The surface this binder covers is mostly loop, with a short stretch of helix alongside, and it mixes exposed aromatic rings with charged side chains. It belongs to a polymerase nucleotidyl transferase domain-containing protein.

The target sequence, which may be a single domain: MFQDFVEELKQLNLPMGEYAIFGSGPLAVRGVRESQDIDLVVKDGLWQELSQKYAPEGRRIYVGNVEIYADWSPWTDTGFLVDSAEIIEGMPYVRLEYVQEWKAYLSRDKDKADLKLIEKYLSEGGR

The starting design, a 63-residue minibinder with two helices: GRRRRKRREARRQVSEERRRELFADYATFVYRRFAARQGPARVDRGDVLAEARDWLEAQGLID

Here is the predicted structure of the unmutated complex.
């Protein structure tokens, strides 16, 4: 399921250090919940390269189930998120604490639900 | 499909008051980014608002 999306992402052969998996991916890789897609944040250079190869739709590039963003939020330095990413099973993920901060800020109902799931996972010794 | 579903979920998942707060915050940060890149005198307010709207749309918070 989520691993199918990870395999799809691997086929793009994106350069390490230029992107990280964000959104629900850091939850899915930990088994906290299922994900229905895979979201990436990418550095400006990679965004420009991908924009020439794939046609952007507003602020997103869609390649199959991979959704790609140059700027996830005006608050958050995408370069910092990518550079601080942790490697899990060979793939770069935005650190869970920054995912929590984003969800706490945005506070959609699904974000609040995800925060409860993350808190439970951590309270049970998860990493 | 998925894009339409995200929009419907966003409309149900945040209050109108929260949506307005988020728009104001996004517009403020977009302005700061534009001002830093090109100087405050060169910032077009219409461009700031359009960019902020695009951010909210990308998050599924508006149509």
């Amino acid at each position: 399921m989520f691993q199918d999306f990870v395999e799809e992402l691997k086929q793009l052969n994106l350069p390490m250090g230029e992107y990280a998996i964000f959104g629900s991916g850091p939850l899915a890789v930990r088994g906290v919940r299922e994900s229905q897609d895979i979201d990436l944040v990418v550095k400006d250079g990679l965004w420009q390269e991908l924009s020439q190869k794939y046609a952007p739709e507003g602020r997103r590039i869609y390649v199959g189930n991979v959704e790609i963003y140059a700027d996830w939020s005006p608050w958050t330095d995408t370069g910092f998120l990518v550079d601080s990413a942790e490697i899990i099973e060979g793939m770069p993920y935005v650190r869970l604490e920054y995912v929590q901060e984003w969800k706490a800020y945005l506070s959609r109902d699904k974000d609040k639900a995800d925060l409860k799931l993350i808190e439970k996972y951590l309270s049970e010794g998860g990493r | 499909g998925r894009r339409r579903r995200k929009r419907r979920e966003a409309r149900r998942q945040v209050s109108e008051e929260r949506r307005r707060e988020l728009f104001a915050d996004y517009a403020t940060f977009v302005y700061r980014r534009f001002a830093a890149r090109q100087g405050p005198a060169r910032v077009d307010r219409g461009d700031v608002l359009a960019e902020a709207r695009d951010w909210l749309e990308a998050q599924g918070l508006i149509d």

Every structure and binding effect here is computed, not measured. Each variant is built on the best design so far, called the parent, and its changes are carried forward only if it improves on that parent.

The first variant changes Asp44 to Asn and Trp55 to Ile. Asp44 sits in a loop with no lasting target contact, while Trp55, on the second helix, lies against target Arg59 and the stretch from Asp71 to Pro74. With this pair, predicted binding gets worse. No reliable bound arrangement emerges. Losing the broad tryptophan ring is the likelier cause, though the changes are not tested separately.

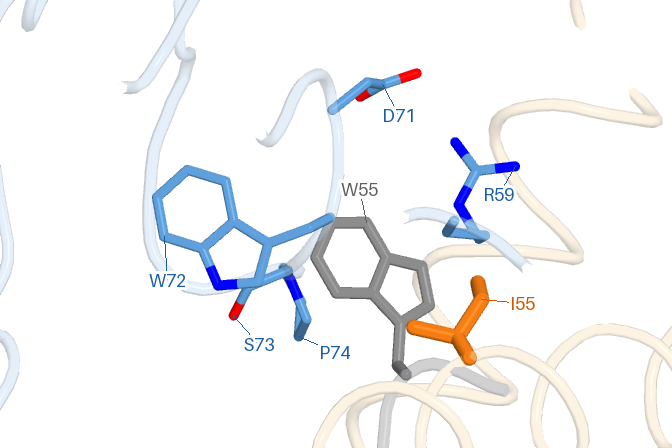
Trp55 to Ile, with the old side chain gray, the new one orange, and target Arg59 and Asp71 through Pro74 blue. Here and below, any dashes link polar atoms that lie close in one sampled model; the text goes by what most predictions agree on, which may be fewer bonds.

On the first helix, Asp25 to Tyr, Tyr26 to Ile and Val30 to Ile come together. Asp25 hydrogen-bonds to target Tyr105, Tyr26 rests on target Pro74 and Trp75, and Val30 grazes that proline. Think of the trio as a predicted downgrade to binding. The binder's placement becomes uncertain, possibly in part because the aspartate's hydrogen bond is gone.

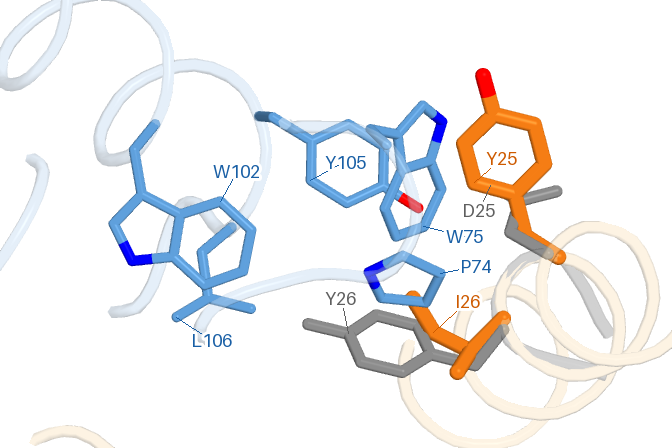
Asp25 to Tyr and Tyr26 to Ile, near target Pro74, Trp75 and Tyr105.

Next come Gln13 to Thr, Gly60 to Leu and Ile62 to Tyr. Gln13 touches target Asp109 and Lys110, pairing backbones with the former; the other two, near the binder's C-terminus, have no steady partners. With these changes, the complex is expected to form more readily, and this becomes the parent.

The binder shifts, and Thr13 keeps the backbone bond. Leu60 lies against target Leu106 and Arg108, while Tyr62 reaches target Gly23, Trp72, Trp102, Leu106 and Arg108, hydrogen-bonding to Trp102. Both also bond to target Arg108 through their backbones. Covering this largely nonpolar patch plausibly helps, though no single change can take the credit.

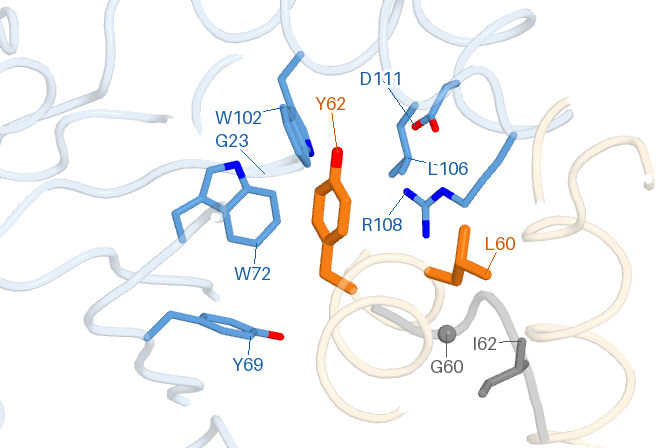
Gly60 to Leu and Ile62 to Tyr, among target Gly23, Trp72, Trp102, Leu106 and Arg108.

Leu60 to Trp enlarges the residue now resting on target Leu106 and Arg108. The computed verdict is a badly impaired binder. It finds no convincing position, suggesting that the rigid double ring is too bulky here.

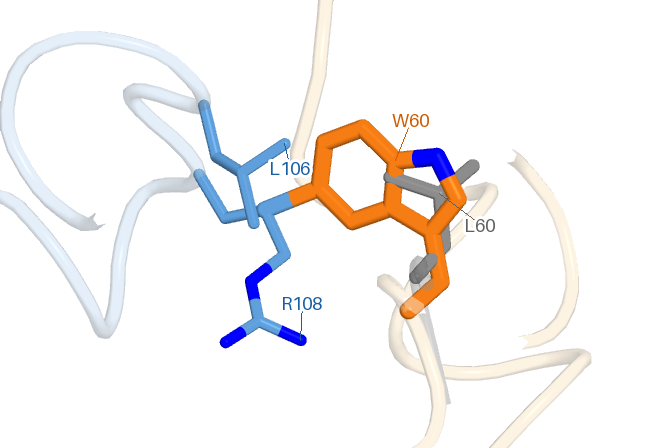
Leu60 to Trp, beside target Leu106 and Arg108.

Tyr26 to Ala removes the ring lying on target Pro74 and Trp75. The substitution is roughly neutral for predicted affinity, so the parent stays. Alanine only brushes target Trp75, but binder Phe29 picks up contact with that residue, which may compensate.

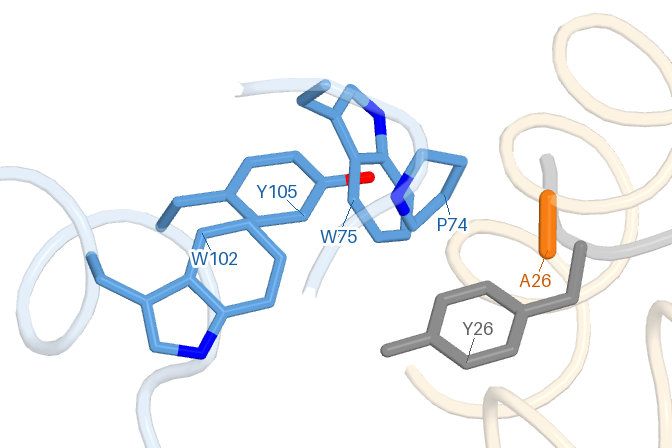
Tyr26 to Ala, near target Pro74 and Trp75.

Leu22 to Asn alters a first-helix residue nestled against target Tyr105 and Leu106. The parent is predicted to be much the better binder. The variant has no dependable placement, probably because a polar amide is a poor partner for those hydrophobic side chains.

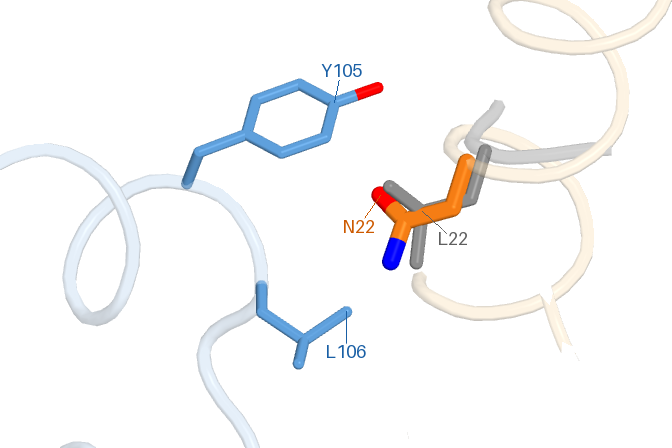
Leu22 to Asn, facing target Tyr105 and Leu106.

Val14 to Ser changes a loop residue that leans on target Arg108. Here, modelled binding gets worse. Serine makes no lasting contact, so valine's methyl groups may be what suits the hydrocarbon stem of the arginine.

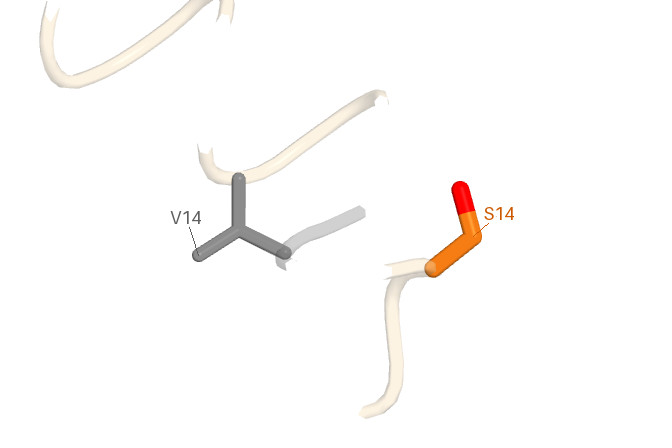
Val14 to Ser, with no target residue close enough to draw.

Arg18 to Gln is paired with Leu22 to Ile. Arg18 hydrogen-bonds to the backbone of target Tyr105, and Leu22 touches target Tyr105 and Leu106. Think of this as a large predicted downgrade. No clear complex emerges. Glutamine's shorter reach and isoleucine's branching close to the helix backbone could both contribute.

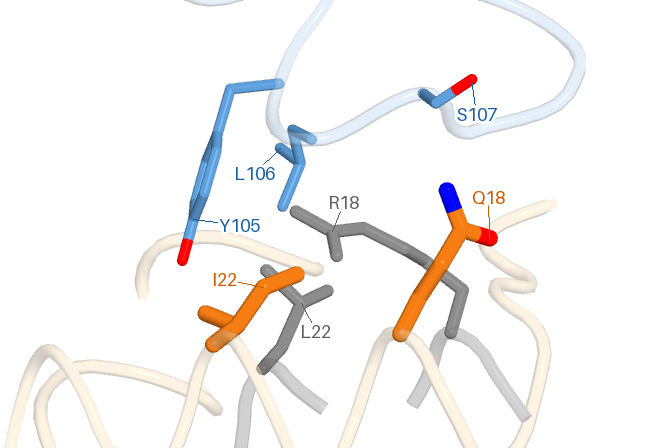
Arg18 to Gln and Leu22 to Ile, by target Tyr105, Leu106 and Ser107.

Arg4 to Tyr falls in the binder's arginine-rich N-terminal tail, at a position with no steady target contact. With this change, the complex is predicted to form more readily, and Tyr4 joins the parent. The contacts do not explain why: tyrosine finds no partner either, and binder Tyr62 loses its hydrogen bond to target Trp102.

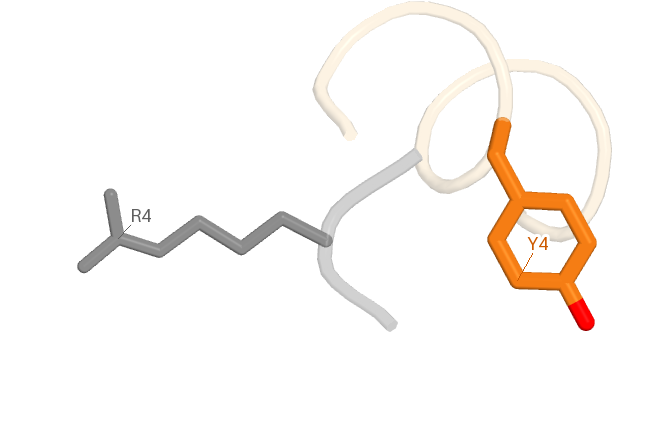
Arg4 to Tyr, with no target residue near enough to show.

Leu60 to Trp, Tyr62 to Leu and Asp63 to His rework the C-terminus. Leu60 rests on target Arg108, and Tyr62 on target Gly23 and Trp102. Asp63 makes polar contacts with target Ser24, Arg33, Gln36 and Lys110, close to the like charge of target Asp37. The computed verdict is a severely impaired binder.

Trp60 touches target Leu106, and His63 bonds through its backbone to target Ser24 and Asp39. Leu62 enters a target pocket formed by Phe22, Asp39, Tyr69, Trp72 and Trp102, but binder Arg11 loses its hold on target Asp109 and Lys110. Trp60 is a reasonable suspect, having fared badly alone.

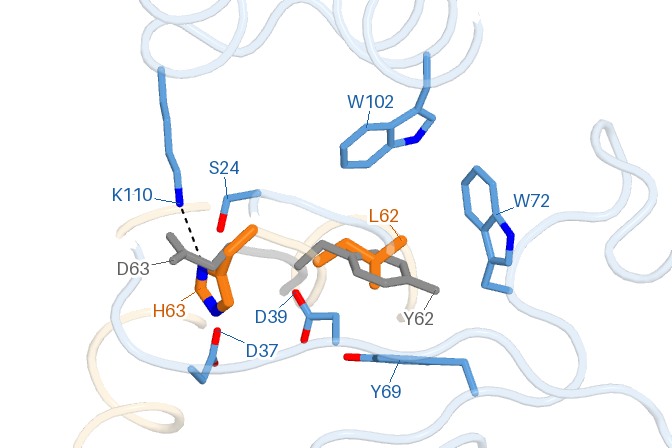
Tyr62 to Leu and Asp63 to His, among target Ser24, Asp39, Tyr69, Trp72 and Trp102.

Another variant combines Glu9 to Pro, Leu22 to Tyr and Gln59 to Met. Glu9 has no regular partner, Leu22 sits on target Tyr105 and Leu106, and Gln59 touches target Trp72. Together they sharply reduce predicted affinity. The binder cannot be placed reliably; tyrosine may be too large for the leucine's site, though the other changes could matter.

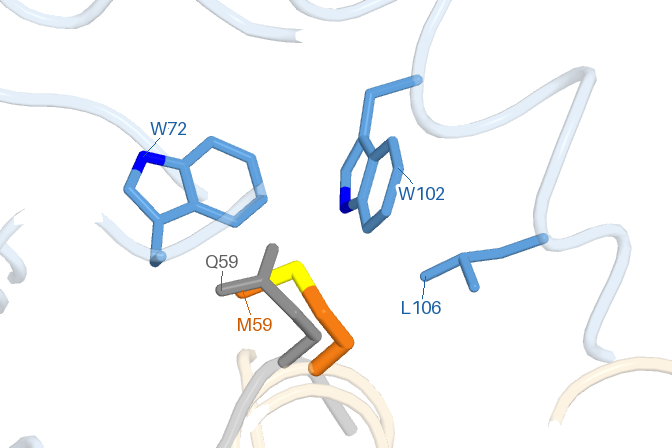
Gln59 to Met, near target Trp72, Trp102 and Leu106.

Asp25 to Tyr returns alongside Leu60 to Ala, replacing the residues that bond to target Tyr105 and lean on target Arg108, respectively. The parent is expected to bind far better. The variant has no well-defined position, perhaps because it gives up a hydrogen bond and nonpolar contact at once.

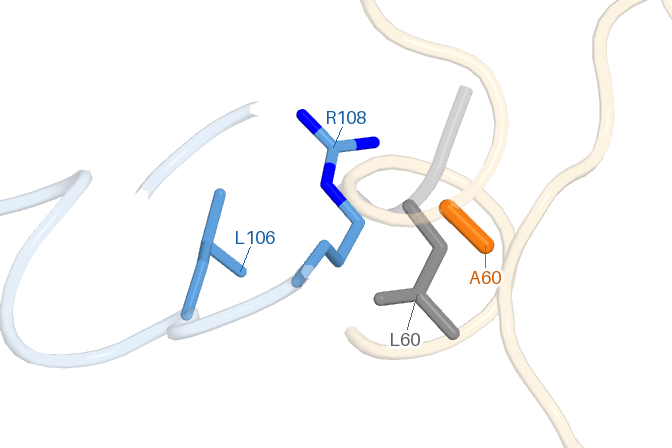
Leu60 to Ala, beside target Leu106 and Arg108.

Glu9 to Asn, Leu60 to Val and Tyr62 to His follow. Glu9 is unengaged, Leu60 touches target Arg108, and Tyr62 meets target Gly23 and Trp102. With these three, predicted binding gets much worse. The bound arrangement is uncertain, but the smaller C-terminal side chains may cover their patch poorly.

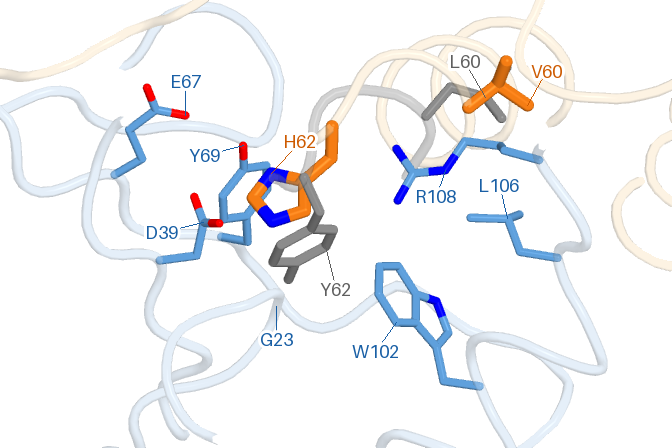
Leu60 to Val and Tyr62 to His, near target Gly23, Trp102, Leu106 and Arg108.

Gln59 to Met now comes with Asp63 to Leu. Gln59 touches target Trp72, while Asp63 holds its polar network, including salt bridges to target Arg33 and Lys110. Think of the pair as a predicted upgrade, and the new parent.

The binder shifts again. Met59 lies against target Trp72 and Trp102, and Leu63 occupies the target pocket of Phe22, Asp39, Tyr69, Trp72 and Trp102. Binder Tyr26 gains hydrogen bonds to target Trp72 and Ser73. Burying leucine among aromatic rings plausibly outweighs the lost salt bridges, although Met59 may share the credit.

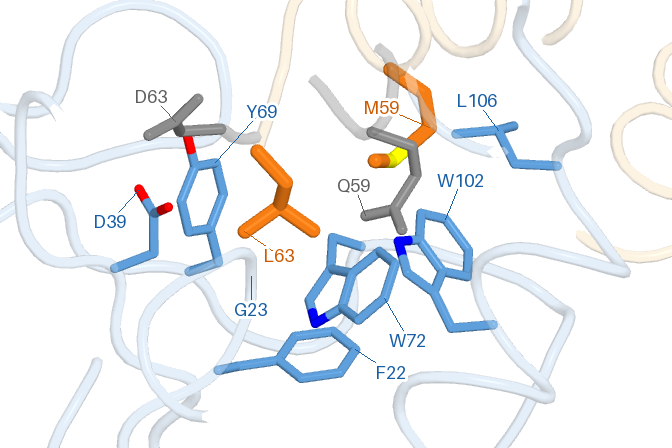
Gln59 to Met and Asp63 to Leu, among target Phe22, Asp39, Tyr69, Trp72 and Trp102.

Arg11 to Gln is combined with Leu60 to Glu. Arg11 pairs backbones with target Asp109 and Lys110, and Leu60 lies along target Arg108. The complex is expected to form far less readily. Gln11 lets go of the target, and Glu60 keeps only the backbone bond, forming no salt bridge with the arginine. Either loss could be responsible.

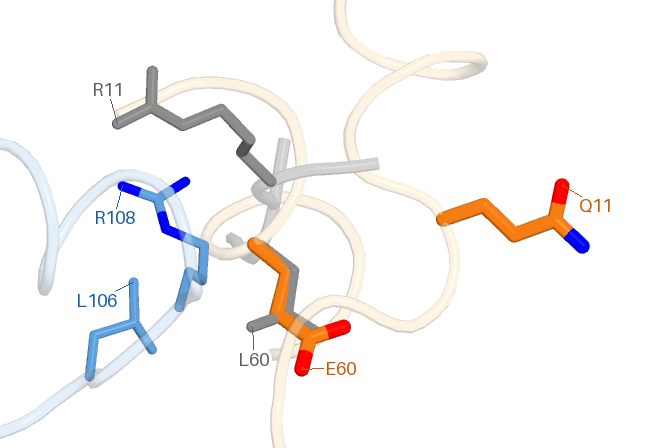
Arg11 to Gln and Leu60 to Glu, with target Leu106 and Arg108.

Arg3 to Phe and Leu63 to Met change a currently unengaged tail residue and the occupant of the aromatic pocket. The computed verdict is a roughly equivalent binder, and the parent stays. Phe3 makes only glancing contact. Met63 keeps the pocket partners except target Trp102, suggesting that another flexible hydrophobic side chain can serve.

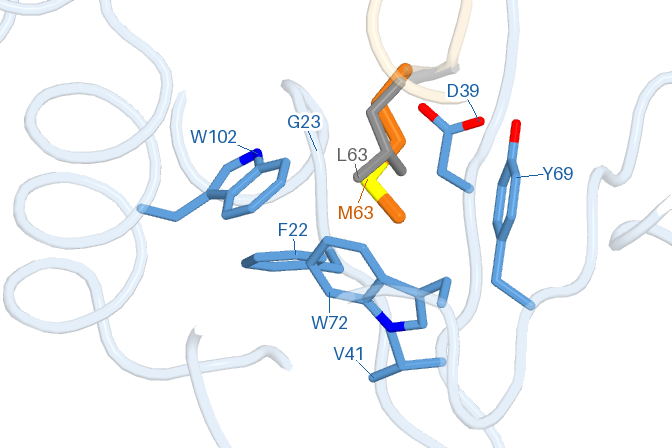
Leu63 to Met, among target Phe22, Asp39, Tyr69, Trp72 and Trp102.

Tyr26 to Val replaces a ring that now rests on target Ser73 and Pro74 and hydrogen-bonds to that serine and the target Trp72 backbone. The substitution enhances predicted affinity and is kept. Val26 retains the proline contact, binder Asp25 gains one, and binder Met59 moves from the two tryptophans to target Ser73. A compact side chain may let the helix settle better against this loop.

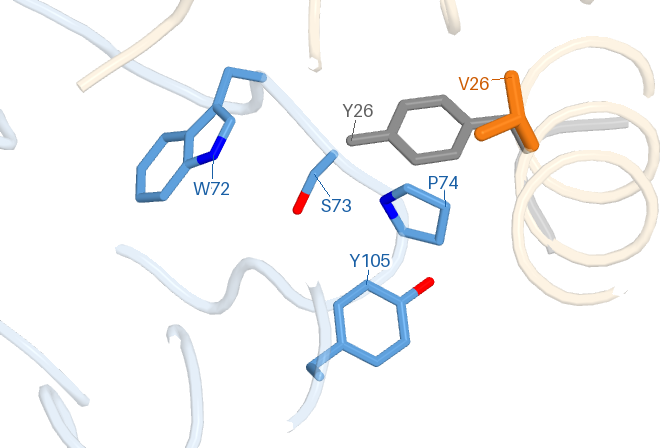
Tyr26 to Val, beside target Trp72, Ser73, Pro74 and Tyr105.

Arg11 to Phe, Asp54 to Gln and Leu61 to Lys arrive together. Arg11 holds target Asp109 and Lys110, Asp54 has no steady partner, and Leu61 skims target Arg60 and Arg108. The parent is predicted to remain the better binder. Phe11 preserves the old contacts and Gln54 stays unengaged, but Lys61 puts a positive charge near target Arg60, making repulsion a plausible cause.

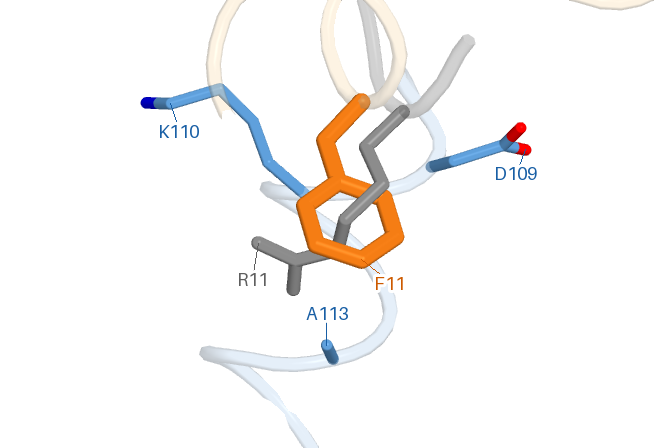
Arg11 to Phe, near target Asp109, Lys110 and Ala113.

Arg18 to His changes the residue bonded to the backbone of target Tyr105. Modelled binding gets worse. Histidine keeps that bond, adds one to target Leu106 and touches target Ser107, so the local contacts do not explain the result. The cost may lie further along the helix, where binder Asp25 and Phe29 lose touch with target Pro74 and Ser73, respectively.

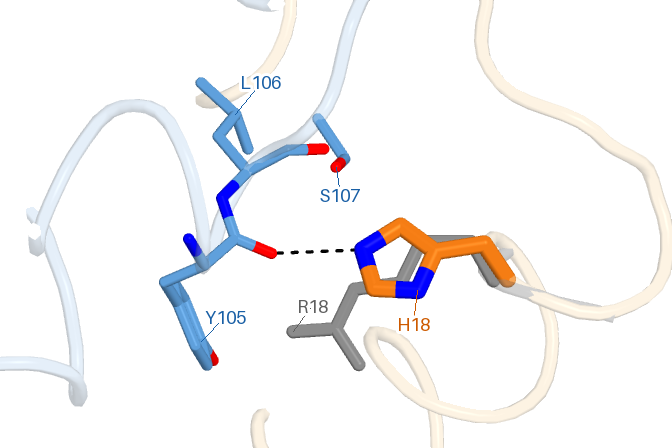
Arg18 to His, by target Tyr105, Leu106 and Ser107.

The best design overall is the variant that introduces Val26: GRRYRKRREARRTVSEERRRELFADVATFVYRRFAARQGPARVDRGDVLAEARDWLEAMLLYL

It carries Arg4 to Tyr, Gln13 to Thr, Tyr26 to Val, Gln59 to Met, Gly60 to Leu, Ile62 to Tyr and Asp63 to Leu. It is predicted to bind far better than the start, with a confidently modelled interface.

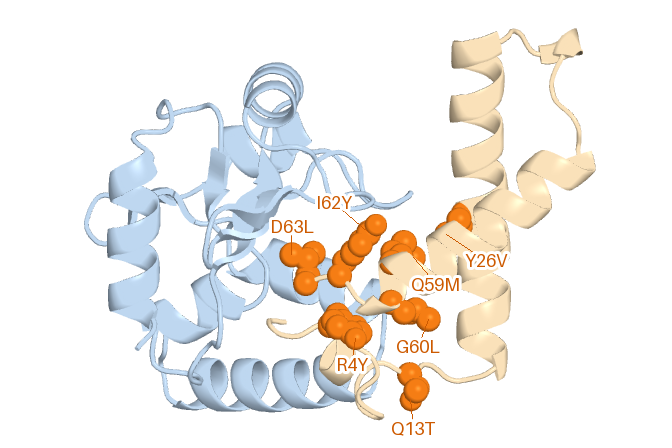
The final complex, with the target pale blue, the binder pale orange and side chains that differ from the start as orange spheres.

Against this target, the predictions favor a hydrophobic C-terminus on the binder: Leu60 against target Leu106 and Arg108, Tyr62 beside target Tyr69 and Trp72, and leucine or methionine at 63 in the aromatic pocket. Nearby, binder Trp55 covers target Arg59 and Trp72, while binder Glu51 and Arg33 form salt bridges to target Arg59 and Asp71, respectively.

On the first helix, they favor Arg18, Leu22 and Asp25 gathered around target Tyr105, and a compact valine at 26 against target Pro74. The preceding loop contributes backbone hydrogen bonds at 11 and 13, where more than one side chain can keep the pairing, and a nonpolar Val14 against target Arg108.

The clearest things to avoid are tryptophan at binder position 60, asparagine at 22, serine at 14 and histidine at 18, each of which lowers predicted binding alone. Combined changes also argue, less firmly, against other replacements for Leu22 or Leu60, giving up Asp25 or Trp55, and a positive charge at 61.